# Designing a minibinder against PilG

A phenylalanine stands out from a helix of PilG, the pilus response regulator of Gammaproteobacteria, with greasy side chains nearby and charged ones around the rim. This is the site that our 63-residue helical minibinder faces. Every structure we discuss is computed, and every verdict on binding comes from a prediction of the interface rather than a measurement.

Here is the target: MSTAANFEGIKVVIIDEYKTIRRTAETLLKKAGCQVVTARDGFEGLSRIMEFQPNIIFVTIIMPRLNGYQTCILIRSNQAFKPIPVIILSSCDGLVARILSKIMGATHYMTLPFTRQELLDVIKSYVVDVKKS

And here is the starting binder: NEEEEDEEMSEEEYMEELRLLMDAAMKYPDEFWNFLAKYYASGERKSHRQIRKDFLEEMRKLQ

The predicted pose of the binder on its target:
């Protein structure tokens, strides 16, 4: 398969309260060569971001809970982390959710469930391809 | 059987603590980030439960 984008060494933080989603994404990304850290909630996630300094962050937003949106806002409040791509994961797909994600500072919105291809394509687009420029 | 189960938070208590933490960080974002930066610059590694407690303590001083 000639999907030879280089993911080696890309640092990823995954923030999701559900272990199954964290484990699935972690397994897929580690197989691709990424360094992956997970967090169960927004506060732990922000702590991991400070410690790990990732290249890309995935945050689950579960309505009506607001801590995923708060997490996005807080990431953008720190100039060191403001440029890092923030990808929203949500099972709720709709215009309102996409608009709220943009207002809160997200880079991109993905719906659950995701495929391996979708996950890697996002990292390629926002990390690998950006590094080329 | 010890106090460890009694010290573990119920799901309700955990979610309320999380709400308080995130609300405080949103109110004082620079102070929140400075708190984490000082923590990791110190080289000390505490559990996330303890970091949550320490942050809430710091935020009470701002109120």
């Amino acid at each position: 398969m000639s999907t030879a984008a280089n993911f080696e060494g890309i640092k990823v933080v995954i923030i999701d309260e559900y272990k199954t989603i964290r484990r699935t994404a972690e397994t897929l990304l580690k197989k691709a060569g990424c360094q992956v850290v997970t967090a169960r909630d927004g506060f732990e996630g922000l702590s991991r971001i400070m410690e790990f300094q990732p290249n890309i962050i995935f945050v689950t937003i579960i309505m009506p809970r607001l801590n995923g949106y708060q997490t996005c806002i807080l990431i953008r409040s720190n100039q060191a982390f403001k440029p890092i791509p923030v990808i929203i994961l949500s099972s709720c797909d709709g215009l309102v959710a996409r608009i709220l994600s943009k207002i809160m500072g997200a880079t991109h919105y993905m719906t659950l469930p995701f495929t391996r291809q979708e996950l890697l394509d996002v990292i390629k687009s926002y990390v690998v391809d950006v590094k080329k420029s | 059987n010890e106090e460890e189960e009694d010290e573990e938070m119920s799901e309700e208590e955990y979610m309320e603590e999380l709400r308080l933490l995130m609300d405080a960080a949103m109110k004082y974002p620079d102070e929140f980030w400075n708190f984490l930066a000082k923590y990791y610059a110190s080289g000390e590694r505490k559990s996330h439960r303890q970091i949550r407690k320490d942050f809430l303590e710091e935020m009470r001083k701002l109120q």

That phenylalanine is target F43, surrounded by binder L21, M22, F32, I51, R52 and F55. Beside it, binder W33 lies among target L46, M50, L74, N78 and F81. Each step mutates the template, our best design so far, and is judged against it. Mutations always refer to the binder.

## The polar rim

We begin with Y14->F/D23->Y/H48->I, and predicted affinity falls sharply. In the template, these residues hydrogen-bond to target D41, Q70 and S47, respectively. The variant cannot be placed reliably, so we can only infer that losing those polar partners matters.

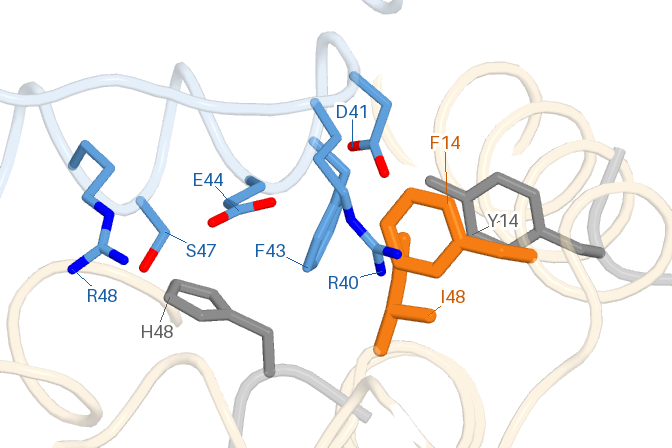
H48->I and Y14->F near target D41, E44 and S47, with the variant laid onto the earlier pose, old side chains gray, new ones orange and target residues blue. Only one of the repeated predictions is pictured each time, with dashes for its possible hydrogen bonds; the text goes by what most predictions agree on, which may be fewer bonds.

Next, L18->Q/L21->R/H48->V ranks far lower. Binder Q18 keeps target D41 but loses N67, and R21 still meets target F43. The short valine at 48 gives up target E44 and the hydrogen bond to S47, only grazing R48. Binder Y40 loses its bond to S47 too, so this edge may be loosening.

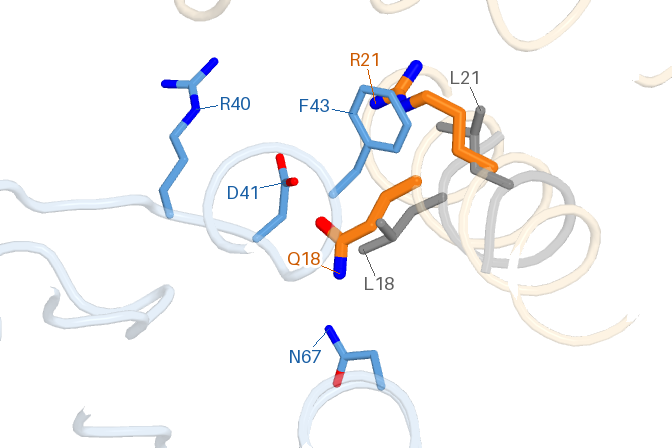
L18->Q and L21->R with target R40, D41, F43 and N67.

Y14->T/D23->H/Y40->S/I51->M is expected to be a much weaker binder. Its pose is uncertain, but threonine and serine probably cannot reach as far as the tyrosines, which bond to target D41 and S47.

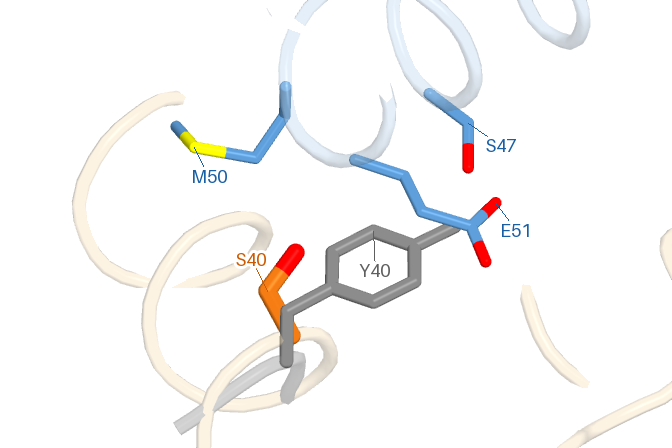
Y40->S near target S47, M50 and E51, with the variant laid onto the earlier pose.

## The hydrophobic center

F32->Q/L36->I/I51->F/F55->L underperforms badly in silico. Binder F32, I51 and F55 originally enclose target F43, while L36 rests against target S47 and M50. No dependable pose emerges; reshaping this shell and adding a polar amide to it may spoil the fit.

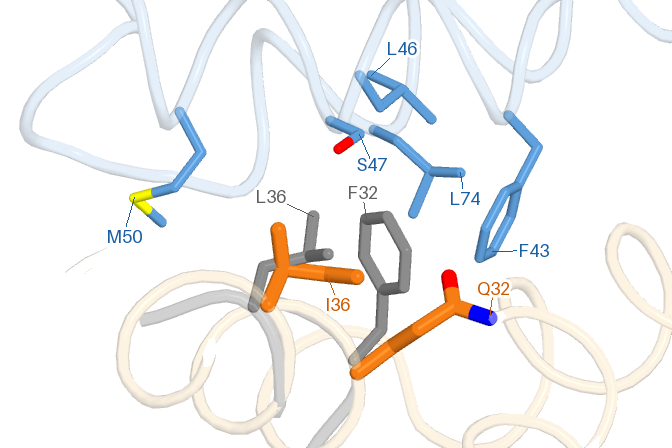
L36->I and F32->Q near target F43, L46 and M50, with the variant laid onto the earlier pose.

With E11->W/A25->Y/W33->M/Y40->H, the design ranks far worse, again without a trustworthy pose. Binder W33 offers a broad ring and hydrogen bonds to target S77 and the L74 backbone, which methionine cannot reproduce. Tyrosine at 25 may also crowd target L74.

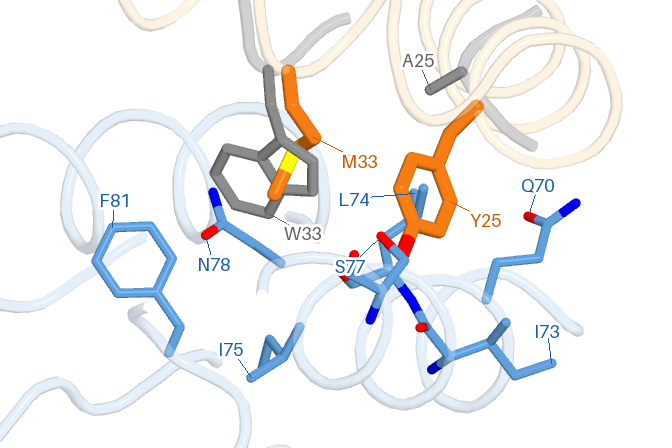
W33->M and A25->Y near target L74, S77 and F81, with the variant laid onto the earlier pose.

Predicted affinity drops steeply for Y14->E/M15->Y/W33->Q. We have no reliable new contacts to read. Glutamine can donate hydrogen bonds but lacks tryptophan's surface, and glutamate at 14 would put a negative charge beside target D41.

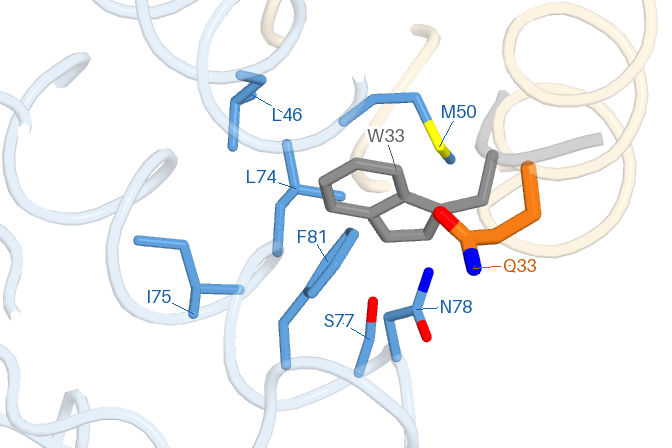
W33->Q near target L46, M50, L74 and F81, with the variant laid onto the earlier pose.

## The flanks of the site

E2->D/Y40->K/H48->Q outperforms the template in silico. Binder D2 brushes target R48, K40 keeps contact with target M50, and Q48 lies against target E44. Elsewhere, binder E11 gains a salt bridge to target R65, and L36 reaches target L46. Both replaced rings give up their hydrogen bonds to target S47, so those bonds look dispensable. Flexible polar side chains may suit this charged edge, though no mutation can claim the credit alone. This becomes our template.

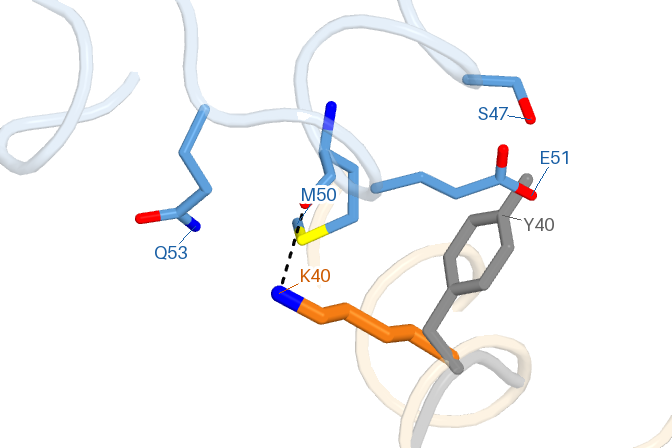
Y40->K with target S47, M50, E51 and Q53.

Y14->W/M26->R/I51->T/F55->L ranks much lower and cannot be positioned with confidence. In the template, binder Y14 hydrogen-bonds to target R40 and D41, and M26 covers target Q70, I73 and L74. The variant removes that hydroxyl, brings charge to a largely greasy patch and thins the cover on target F43; any of these could hurt.

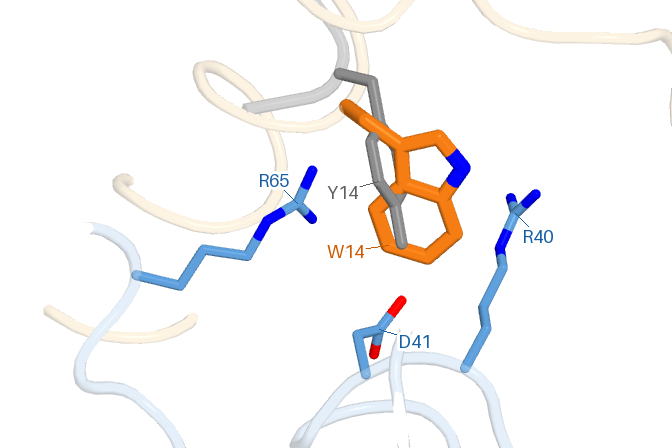
Y14->W near target R40, D41 and R65, with the variant laid onto the earlier pose.

M15->Q/L21->A/R45->K/I51->L is expected to be a stronger binder. Binder A21 and L51 both still touch target F43, Q15 eases away from target R65, and position 45 has no stable partner before or after. Binder E11 even loses its salt bridge. A better fit around the phenylalanine is possible, but the contacts do not explain the gain. We carry all these mutations into the new template.

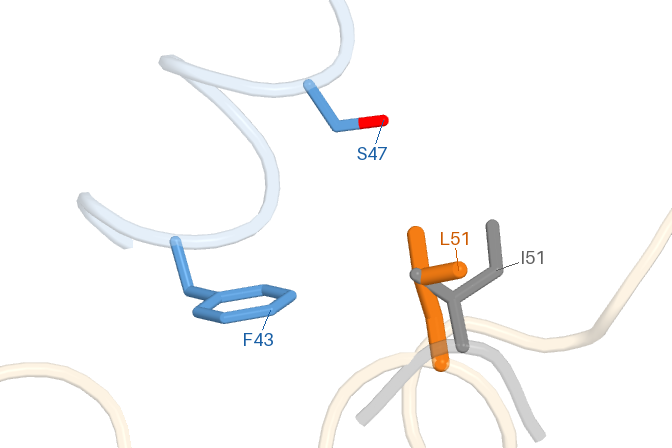
I51->L with target F43 and S47.

## Around target F43 and L74

For M22->K/R52->M/F55->D, predicted affinity plunges, and the pose is unresolved. Binder M22 normally threads among target G42, F43, L46, N67 and Q70, while R52 and F55 flank F43. Burying charges at 22 and 55 would plausibly cost much of their favorable contact with water.

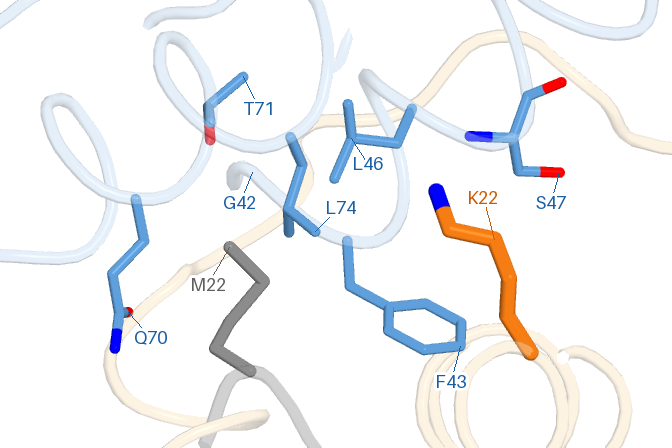
M22->K near target G42, F43, L46 and Q70, with the variant laid onto the earlier pose.

M22->F/W33->F/K40->Y ranks far worse. Binder F22 trades target L46 for L74. F33 loses target L46 and M50 along with tryptophan's hydrogen bonds, and Y40 keeps target E51 but drops the lysine's contact and backbone bond with M50. The binder seems to be letting go of the L46 and M50 patch.

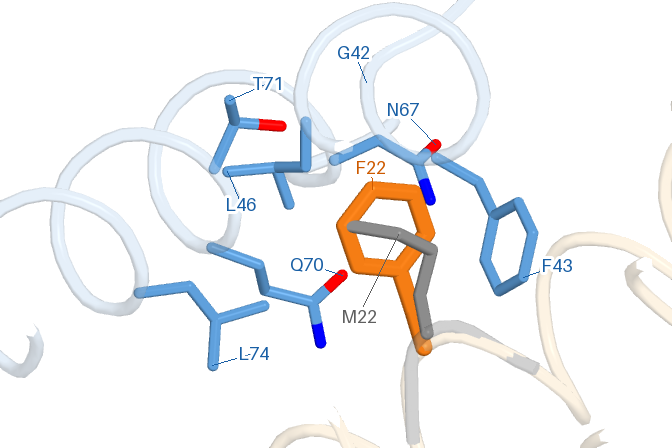
M22->F with target F43, L46, Q70 and L74.

Then E11->D/M22->Y/L51->I/D54->L underperforms in silico. Binder Y22 gains hydrogen bonds to target T71 and the backbone of G42 and F43, but leaves L46. I51 now only skims target F43, D23 loses its bond to target Q70, and D11 and L54 have no lasting partners. New hydrogen bonds apparently do not make up for looser packing.

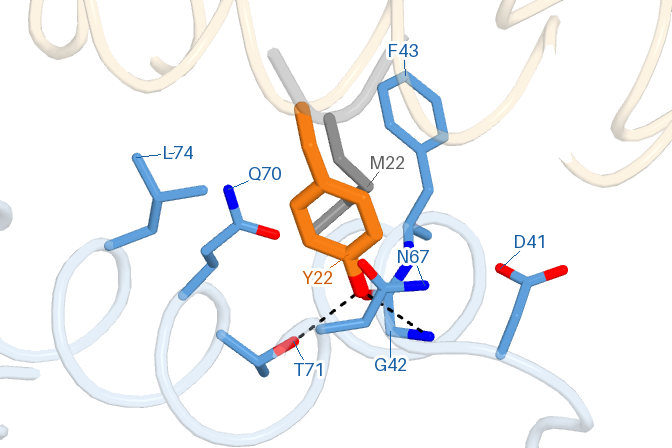
M22->Y with target G42, F43, T71 and L74.

D6->Q/K40->Y/L51->F/R52->K is expected to be a far weaker binder. With no reliable pose, the cause stays open. Tyrosine at 40 is already present in the starting design, so suspicion leans toward positions 51 and 52, both neighbors of target F43.

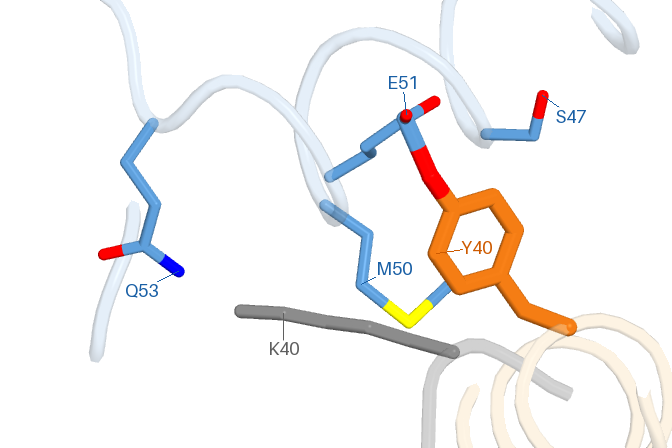
K40->Y with target S47, M50, E51 and Q53.

D6->E/M26->L/F32->L leaves predicted affinity essentially unchanged. Binder L26 covers target Q70, I73 and L74 as methionine does, while L32 keeps target F43 and swaps L46 for L74. Position 6 stays out of contact, and binder D23 loses its bond to target Q70. Hydrophobic character seems to matter more than exact shape at 26 and 32. We keep the template.

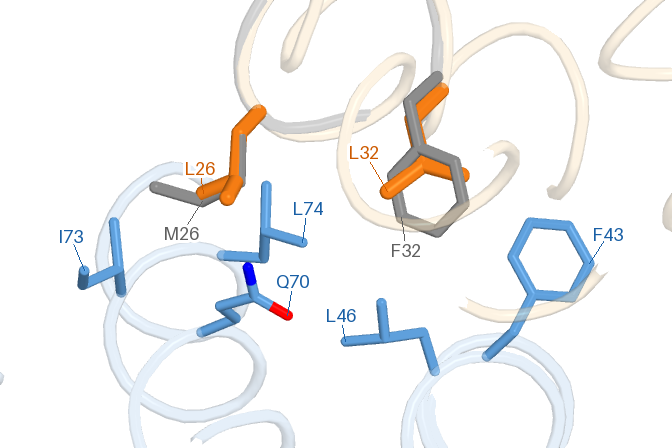
M26->L and F32->L with target F43, L46, Q70, I73 and L74.

## Where center meets rim

With E11->D/Y39->M/L51->F, the design ranks lower. Binder position 11 shifts a faint contact from target R40 to R65, and M39 loses the tyrosine's light touch on target S47 and E51. F51 hardly reaches target F43 despite its size, and M22 slips off target L46, suggesting a poorer central fit.

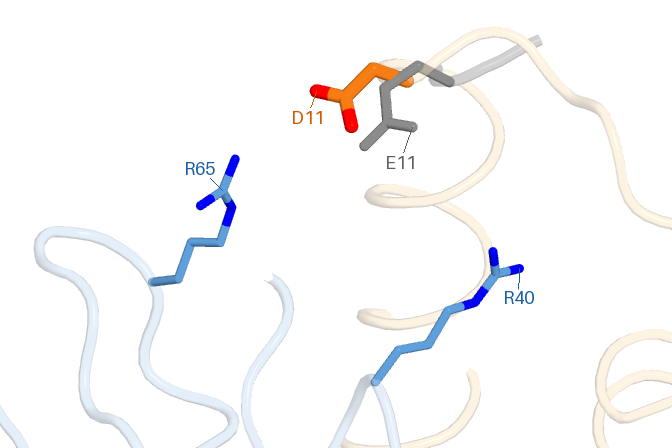
E11->D with target R40 and R65.

Predicted affinity falls a long way with E3->D/A25->F/Y39->F. The shorter binder D3 loses a salt bridge to target K19, and F39 has no stable partner. F25 adds target F43 and L46 to alanine's contact with L74, but binder M22 loses target L46 and A37 loses target M50. The new ring may be wedging its neighbors away.

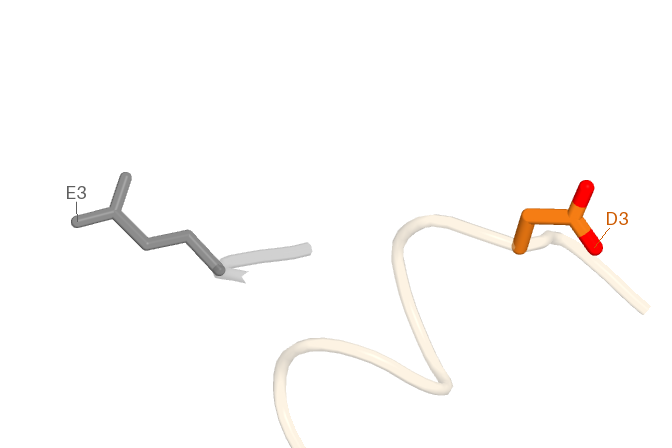
E3->D, with the old binder laid onto the new pose and no target residue close enough to draw.

E11->I/L18->K/A25->R underperforms severely in silico and yields no credible pose. Binder L18 sits against target D41, where lysine might seem welcome. Arginine at 25, however, brings bulk and charge next to target L74, and crowding would fit the results for tyrosine and phenylalanine there.

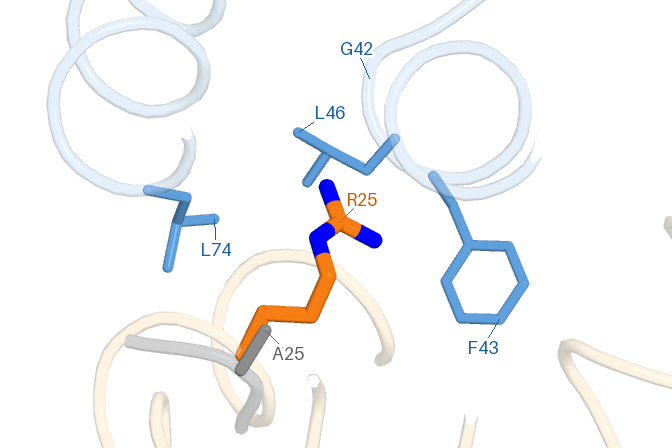
A25->R near target G42, F43, L46 and L74, with the variant laid onto the earlier pose.

P29->Y/W33->Y/A37->M/Y39->H ranks worse. Binder Y29 settles against target S77, M37 keeps target M50, and H39 has no lasting contact. Y33 preserves the bond to the target L74 backbone but loses L46 and the bond to S77, so it seems only a partial substitute for tryptophan. Binder M22, K40 and L51 also lose packing.

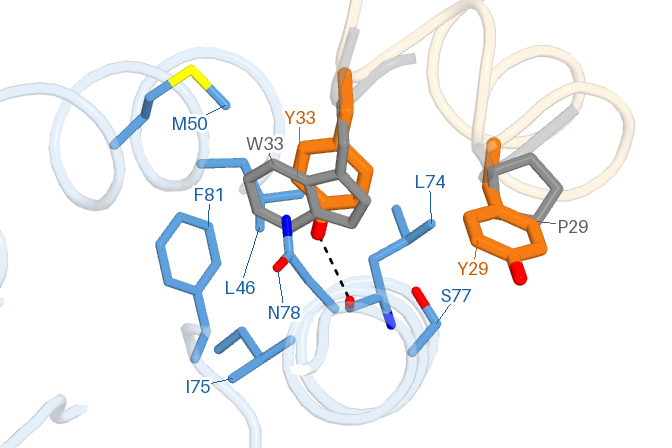
W33->Y and P29->Y with target M50, L74, S77 and F81.

D6->E/M22->L/K40->Y ranks about level with the template. Binder E6 remains unengaged, and L22 retains only target F43 and N67. Y40 lies along target S47, M50 and E51, bonding to the S47 backbone, while binder Q48 gains a bond to S47. Gains at the rim may offset losses in the center, and the template stays.

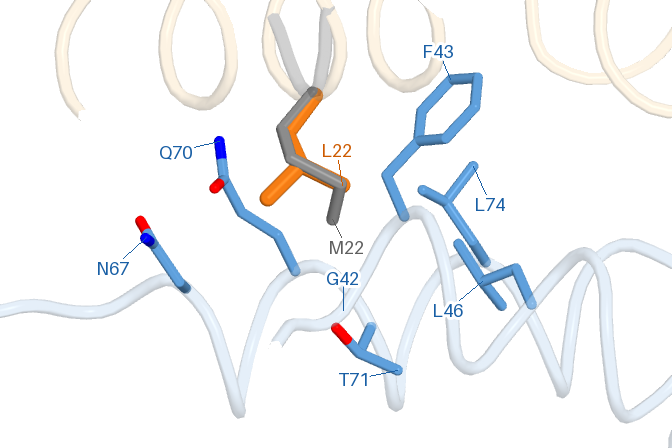
M22->L with target F43, L46, N67 and Q70.

## What the target asks for

The best design carries E2->D/M15->Q/L21->A/Y40->K/R45->K/H48->Q/I51->L. It ranks far higher than the start, with a confidently predicted interface.

Its sequence is: NDEEEDEEMSEEEYQEELRLAMDAAMKYPDEFWNFLAKYKASGEKKSQRQLRKDFLEEMRKLQ

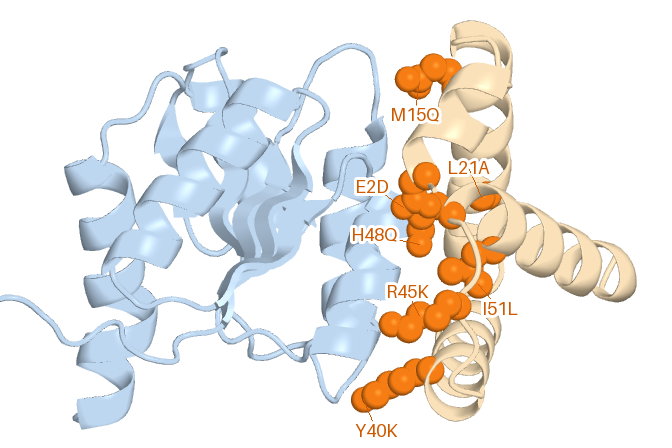
The final complex, with the target pale blue, the binder pale orange and side chains that differ from the start as orange spheres.

Because mutations arrive in groups, our lessons are inferences. The predictions favor a snug, mostly hydrophobic shell around target F43, with alanine at binder position 21, leucine at 51 and phenylalanine at 55. They favor methionine at 22, 26 and phenylalanine at 32, although leucine appears tolerated at each. Position 33 is best served by tryptophan, which spans the patch from target L46 to F81 while making hydrogen bonds.

At the rim, the predictions favor tyrosine at binder position 14 for target R40 and D41, lysine or tyrosine at 40 for target M50 and E51, and glutamine at 48 for target E44. They argue against bulk at 25, aromatic rings at 22 or 51, short branched hydrophobes at 48, and new charges in the hydrophobic center.